Side-chain swaps in a nanobody modelled against a Methanospirillum plasmid stabilization protein

The target was a plasmid stabilization system protein from Methanospirillum, possibly a single domain of it.

Target sequence: MYTLHYSNHAKRALKNLDHQVGKRIYQILESIKENPRAHIEEMKRPKGAEILYKYRIGEYRVIMSLYDNELVVLVIDIGPRRIIYKKYGGKG

Starting nanobody sequence: QVQLQESGGGLVQAGGSLRLSCAASGSTVSKNIMTWYRQAPGKQREWVATMFSAGLLKYASSVEGRFTLSRDNAKNTVYLQMNSLKPEDTAVYYCNLSKGFTDYWGQGTQVTVSS

Folding the sequences together gives this model.
């Protein structure tokens, strides 16, 4: 079973969300950590960029790294779709 | 069976302090989302503060800086320390435990702040 860890940026994002939205996102992430690869998608990123994964929750995207040997999911960022794709996606 | 028992409410003068307790049985507070809500007469229940299982704390703007969440894992209890109390803090305070997508509620404890 994977353990979830939250970056400082992801923690701040959760604190800034509406309470109900933040709680819902947290609950969903806890539910998928048993088998994260069955739920998350590899994100299209610029050439040479680190591999990241996304999970879609309504208009929000959760950005994660996976460390399979350690059984860790690192939640890197949470935000609206447009903001997330501007930060992590791009023209290659 | 998950059960929650709130305690620590009472009558206090404005500017005073109270510490509310929520003792849980049938589920572990450190592994679940613990939330305090409050409901004043004639008003809708409002969110006060949340402790996520990873230890992240979040407060409603009306109480931030005055209220503090903590927990005692050995007693399986969450606390809400309420300082600088105001008459508008008068309400029944409810503890909530969210296990997965299921919510469990206590019966509530009355807090009354007199001017």
């Amino acid at each position: 079973m994977y353990t979830l860890h939250y970056s400082n940026h992801a923690k701040r994002a959760l604190k800034n969300l509406d309470h109900q939205v933040g709680k819902r996102i947290y609950q969903i992430l806890e539910s998928i950590k048993e088998n994260p690869r069955a739920h998350i998608e590899e994100m299209k990123r610029p050439k040479g960029a680190e591999i990241l994964y996304k999970y879609r929750i309504g208009e929000y995207r959760v950005i994660m790294s996976l460390y399979d040997n350690e059984l860790v999911v690192l939640v890197i960022d949470i935000g609206p779709r447009r903001i997330i794709y501007k930060k992590y996606g791009g023209k290659g | 069976q998950v059960q929650l028992q709130e305690s620590g409410g009472g009558l206090v003068q404005a500017g005073g302090s109270l510490r509310l307790s929520c003792a849980a049985s049938g589920s572990t507070v450190s592994k679940n989302i613990m939330t305090w809500y409050r409901q004043a007469p004639g008003k809708q229940r409002e969110w006060v503060a949340t402790m996520f299982s990873a230890g992240l704390l979040k407060y409603a703007s009306s109480v931030e800086g005055r209220f503090t969440l903590s927990r005692d894992n050995a007693k399986n209890t969450v606390y809400l320390q309420m300082n600088s109390l105001k008459p508008e803090d008068t309400a029944v305070y409810y503890c909530n435990l969210s296990k997965g997508f299921t919510d469990y509620w206590g019966q509530g404890t009355q807090v009354t702040v007199s001017s």

The site was a mostly helical surface running from Lys11 to Ser31 of the target, with Tyr6 on a strand. Numbering is sequential along each chain and follows no antibody scheme. All structures and binding effects described here were computed, and none was measured. Swaps were always in the nanobody, and each candidate was built on and compared with the current lead, initially the starting design.

The first candidate combined isoleucine 33 to phenylalanine, threonine 35 to leucine and serine 98 to glutamate. Ile33, in CDR1, had rested against the target's Lys23, Tyr26 and Gln27, Thr35 had grazed His19 and Lys23, and Ser98, in CDR3, had hydrogen-bonded to Lys23. The modelled interface deteriorated sharply, and no reliable binding geometry emerged. Three larger side chains around Lys23 may have crowded it.

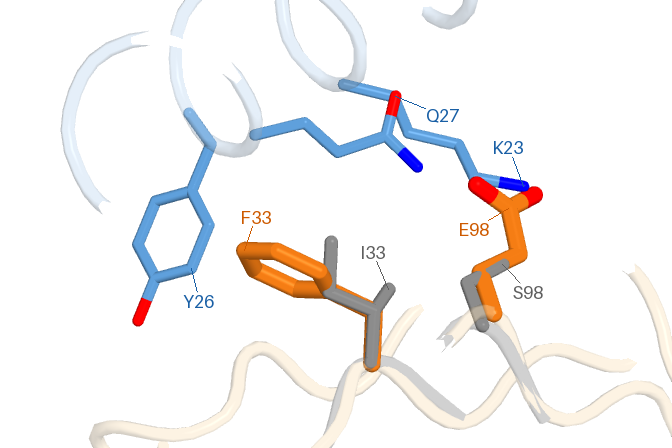
Isoleucine 33 to phenylalanine and serine 98 to glutamate, overlaid on the lead's pose, with old side chains gray, new ones orange and target Lys23, Tyr26 and Gln27 blue. Throughout, dashed lines are the polar contacts of just the one model drawn; the text follows the consensus of the predictions, so the two can differ.

Serine 53 to glutamate changed a CDR2 residue that hydrogen-bonded to target Tyr26 through both backbone and side chain. The candidate came out behind in the prediction and could not be placed with confidence. The long, charged side chain probably could not reproduce serine's short-range bond.

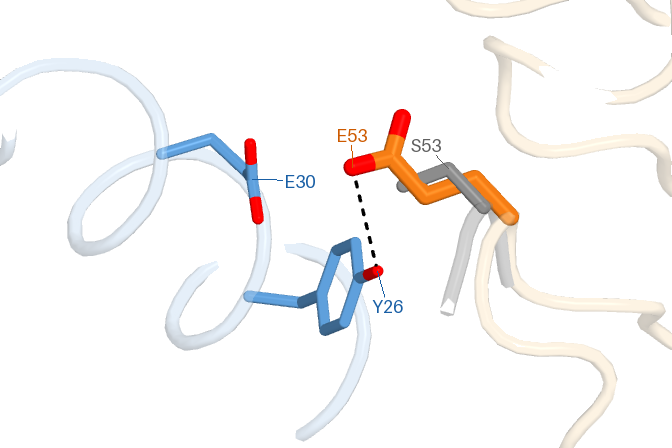
Serine 53 to glutamate, with target Tyr26 and Glu30.

Threonine 50 to histidine, serine 53 to valine and serine 98 to histidine replaced hydroxyl groups bonded to the target's His19, Tyr26 and Lys23, respectively. The set was predicted to be strongly deleterious. With no dependable pose, the loss could not be traced to any one swap.

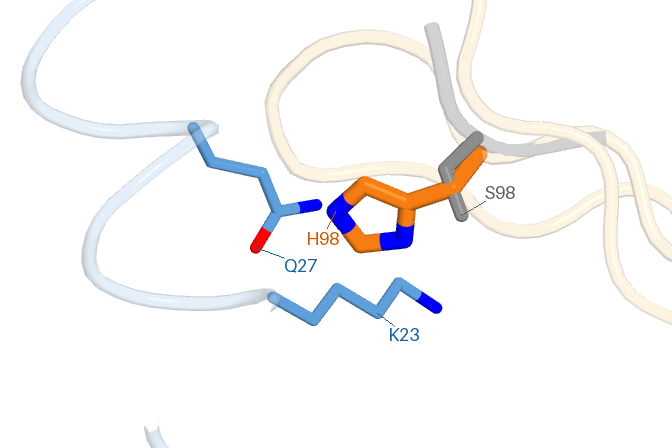
Serine 98 to histidine, overlaid on the lead's pose, with target Lys23 and Gln27.

Leucine 56 to isoleucine reshaped a CDR2 side chain lying against target Leu14 and Lys15. The modelled interface improved, and this candidate became the current lead. Ile56 kept those partners and reached Tyr6 and Lys11, while the nanobody's Phe52 gained Leu14 and its Phe101 lost Ser31. Branching nearer the backbone apparently suited this patch of ring, leucine and lysine carbons.

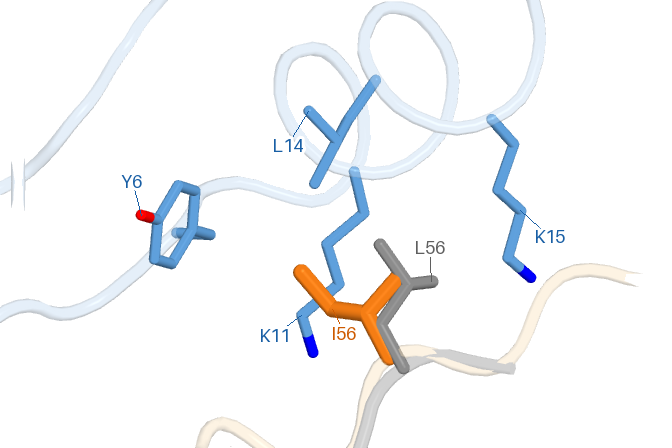
Leucine 56 to isoleucine, with target Tyr6, Lys11, Leu14 and Lys15.

The next candidate carried lysine 58 to aspartate, serine 98 to histidine and phenylalanine 101 to threonine. Lys58, in CDR2, had leaned on target Lys15 and bonded to the Leu17 backbone, Ser98 had bonded to Lys23, and Phe101, in CDR3, had covered Arg24, Gln27 and Ile28. It fell far behind in the prediction, with no trustworthy pose. Disturbing three separate contact points was plausibly too much.

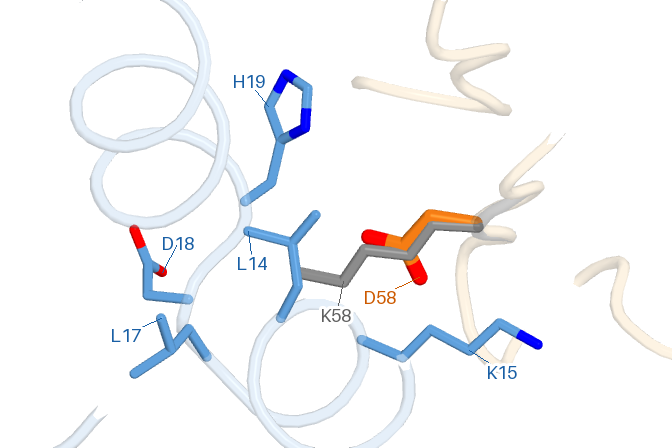
Lysine 58 to aspartate, overlaid on the lead's pose, with target Leu14, Lys15, Leu17, Asp18 and His19.

Serine 53 to tyrosine put an aromatic ring where serine had bonded to target Tyr26. The modelled interface deteriorated greatly, and the placement was uncertain. Tyrosine also has a hydroxyl, but presumably held it too far from the backbone to substitute.

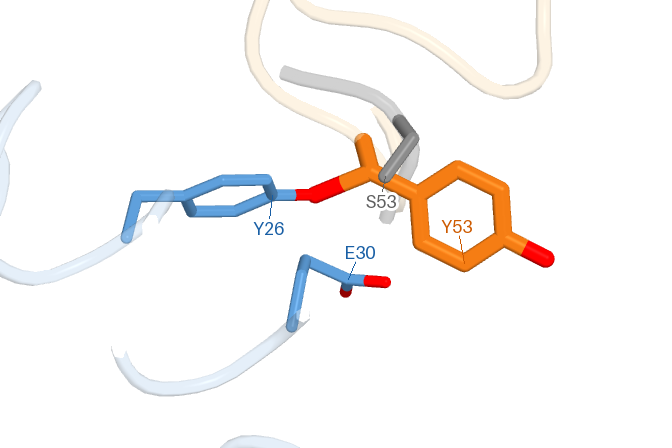
Serine 53 to tyrosine, with target Tyr26 and Glu30.

Phenylalanine 101 to tyrosine added a hydroxyl to the ring lying on the target's Arg24, Gln27 and Ile28. This swap was predicted to be highly deleterious and gave no confident arrangement. A polar tip may have been unwelcome near the nonpolar Ile28.

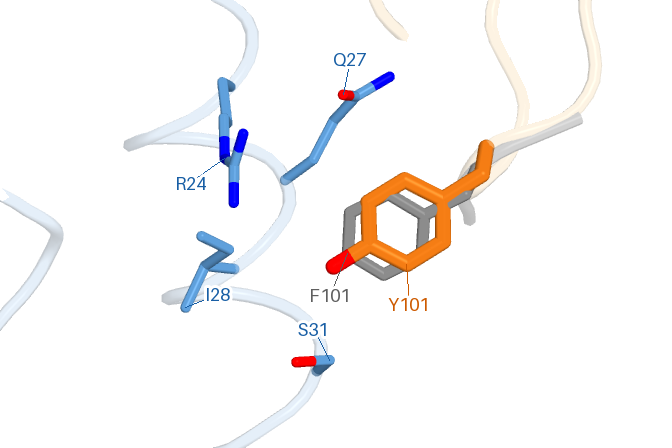
Phenylalanine 101 to tyrosine, with target Arg24, Gln27, Ile28 and Ser31.

Serine 53 to asparagine, asparagine 96 to methionine and phenylalanine 101 to methionine were tested together. The original residues had, in turn, bonded to target Tyr26, brushed Lys23 and covered Arg24, Gln27 and Ile28. The candidate came out well behind in the prediction. Its pose was unresolved, leaving the lost ring as only one possible cause.

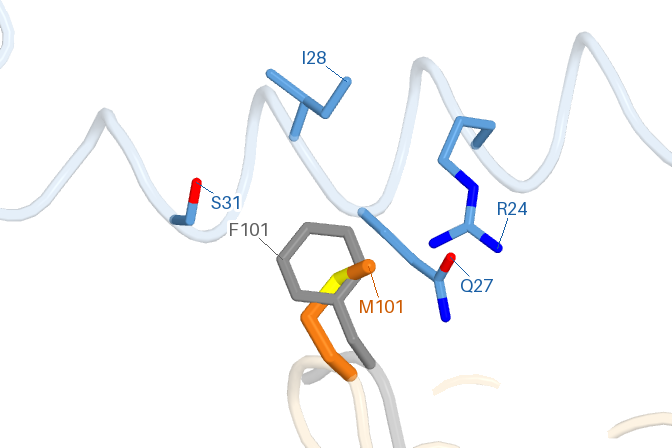
Phenylalanine 101 to methionine, with target Arg24, Gln27, Ile28 and Ser31.

Threonine 50 to phenylalanine replaced a CDR2 residue hydrogen-bonded to target His19. The modelled interface deteriorated severely, and no convincing complex formed. The ring could not make that bond and probably took up space the histidine needed.

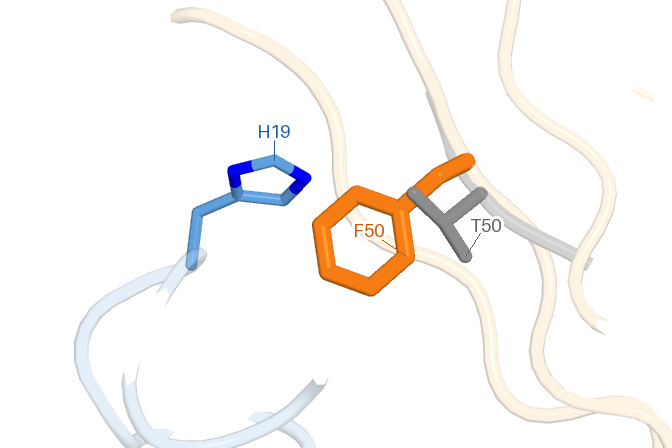
Threonine 50 to phenylalanine, with target His19.

Phenylalanine 52 to tyrosine extended the CDR2 ring that sat against the target's Leu14, Lys23 and Tyr26. The swap was predicted to be beneficial and was carried forward. Tyr52 kept this packing, added Gly22 and hydrogen-bonded to the Lys23 backbone, although framework Trp47 lost its bond to His19. The hydroxyl seemingly paid off because a polar partner lay within reach.

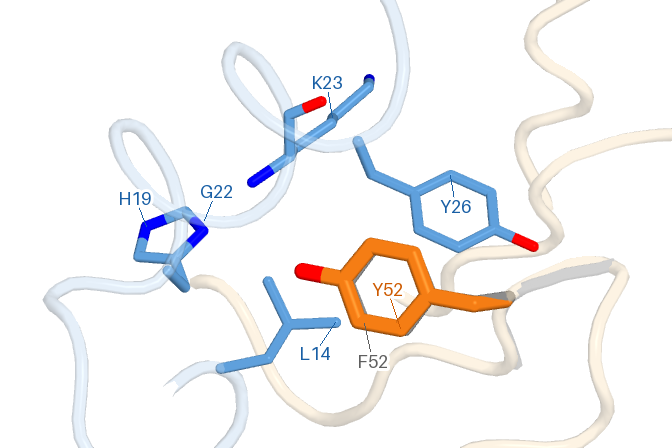
Phenylalanine 52 to tyrosine, with target Leu14, His19, Gly22, Lys23 and Tyr26.

Serine 53 to leucine offered a hydrophobic group in place of the hydroxyl bonded to target Tyr26. In the prediction it finished far behind the current lead. Leu53 retained the backbone bond and lay against Tyr26, but the side-chain bond vanished and neighbouring Ala54 stopped packing on that ring. Added bulk likely unsettled the loop.

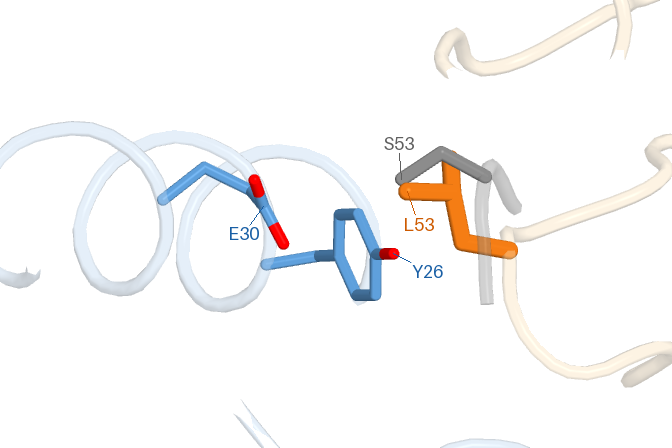
Serine 53 to leucine, with target Tyr26 and Glu30.

Another candidate joined tyrosine 52 to leucine, asparagine 96 to aspartate and aspartate 103 to phenylalanine. All three original residues had met target Lys23: Tyr52 by packing and a bond to its backbone, Asn96 marginally, and Asp103, in CDR3, through a salt bridge. The combination was predicted to be very deleterious and yielded no credible pose. The new aspartate apparently could not compensate for the other changes.

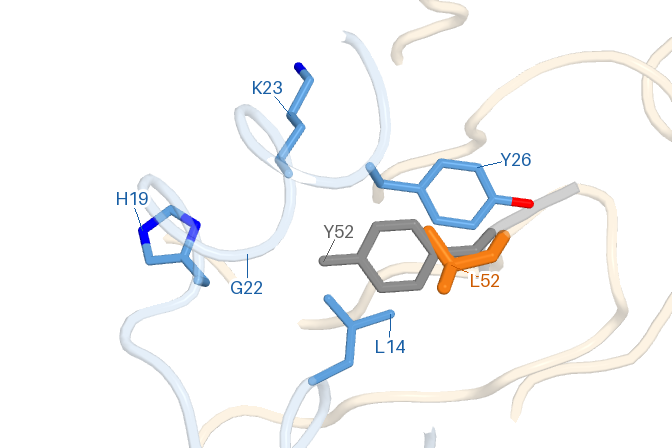
Tyrosine 52 to leucine, overlaid on the lead's pose, with target Leu14, His19, Gly22, Lys23 and Tyr26.

Serine 53 to aspartate, glycine 55 to serine and lysine 58 to asparagine all fell in CDR2. Ser53 had bonded to target Tyr26, Gly55 had no stable partner, and Lys58 had touched Lys15 and His19 and bonded to the Leu17 backbone. The modelled interface improved greatly, making this the current lead. Ser55 hydrogen-bonded to Lys11, and Asn58 lay against Lys15 and bonded to its backbone. Asp53 only skimmed Tyr26, Ala54 lost its hold on that residue, and Ile56 left Lys15.

The new bonds, and a less positive loop facing a lysine-rich helix, may have outweighed these losses, though no swap was isolated. Serine's bonds to Tyr26 were evidently dispensable in this setting, so size may better explain the single swaps at position 53.

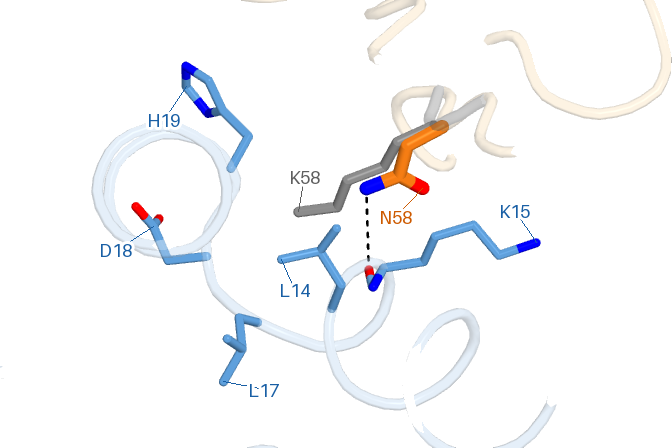
Lysine 58 to asparagine, with target Leu14, Lys15, Leu17, Asp18 and His19.

Phenylalanine 101 to tyrosine was then tested on this lead, where the ring touched the target's Arg24, Gln27, Ile28 and Ser31. The candidate came out behind in the prediction. Tyr101 held only Arg24 and Gln27, and Ser55 lost its bond to Lys11, while Ile33 regained Lys23. The hydroxyl may have pushed the ring away from Ile28.

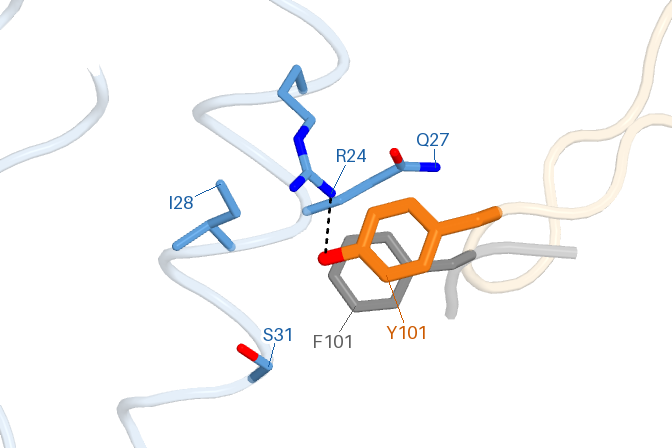
Phenylalanine 101 to tyrosine, with target Arg24, Gln27, Ile28 and Ser31.

Phenylalanine 101 to valine put a small branched group in place of the ring spanning that same patch. The swap was predicted to be deleterious. Val101 made no lasting target contact, probably because it was too short, although Ile33 again picked up Lys23.

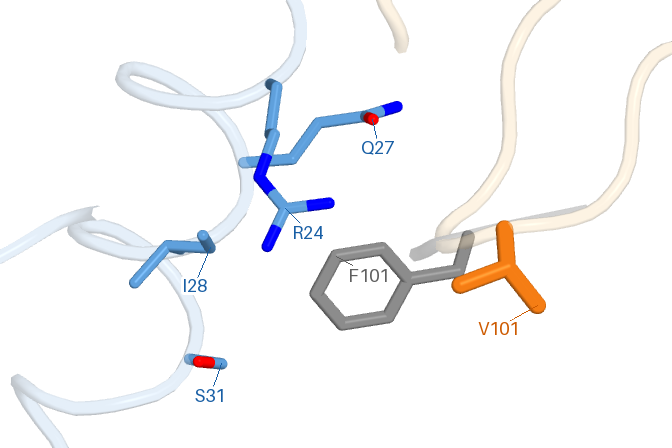
Phenylalanine 101 to valine, with target Arg24, Gln27, Ile28 and Ser31.

Isoleucine 33 to leucine moved the branch point of a side chain resting on target Tyr26 and Gln27. The modelled interface deteriorated markedly. Leu33 kept Tyr26 but exchanged Gln27 for Lys23. This suggested that shape mattered, though the contacts did not explain so large a loss.

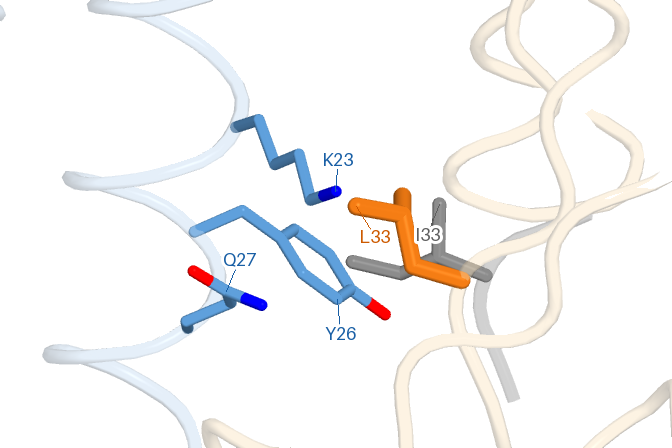
Isoleucine 33 to leucine, with target Lys23, Tyr26 and Gln27.

Phenylalanine 101 to isoleucine substituted an aliphatic chain for the ring on the target's Arg24, Gln27, Ile28 and Ser31. It came out far behind in the prediction. Like valine, Ile101 had no steady partner, and Ile33 touched Lys23. Hydrophobicity without the ring's reach appeared insufficient.

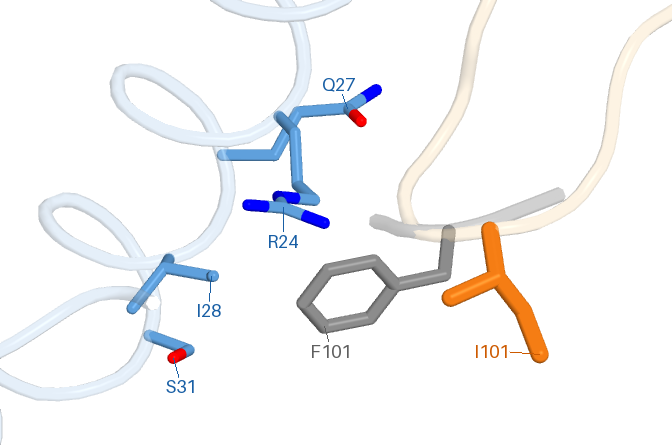
Phenylalanine 101 to isoleucine, with target Arg24, Gln27, Ile28 and Ser31.

The best design overall carried phenylalanine 52 to tyrosine, serine 53 to aspartate, glycine 55 to serine, leucine 56 to isoleucine and lysine 58 to asparagine, all in CDR2. It came out far ahead of the starting design in the prediction, with a confidently modelled interface.

Final nanobody sequence: QVQLQESGGGLVQAGGSLRLSCAASGSTVSKNIMTWYRQAPGKQREWVATMYDASILNYASSVEGRFTLSRDNAKNTVYLQMNSLKPEDTAVYYCNLSKGFTDYWGQGTQVTVSS

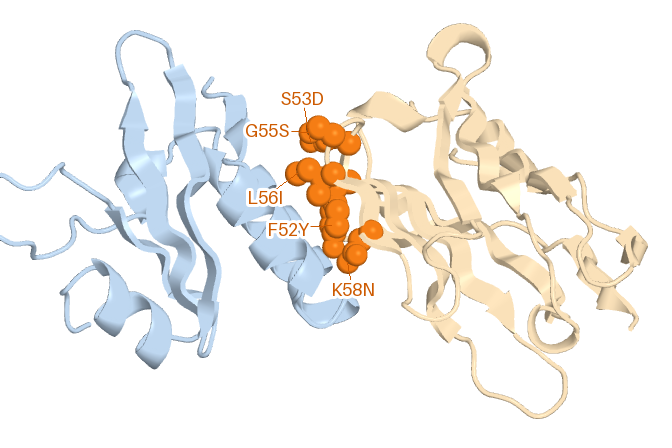
The final complex, with the target pale blue, the nanobody pale orange and side chains that differ from the start as orange spheres.

Against this target, the predictions favored closely fitted hydrophobic side chains: nanobody Ile56 on the target's Tyr6, Lys11 and Leu14, Ile33 on Tyr26 and Gln27, and Phe101 across Arg24, Gln27, Ile28 and Ser31. At position 52 they favored tyrosine, which both packed and bonded to the target's backbone. Short polar residues at 53, 55 and 58 were supported as a set, with Ser55 and Asn58 engaging target Lys11 and Lys15. Ser98 and Asp103 held target Lys23, the Gly100 backbone bonded to Gln27, and Trp47 lay on His19, although none of these was tested alone. The predictions argued against long or bulky side chains at 53, a large ring at 50, leucine at 33 and every replacement tried for Phe101.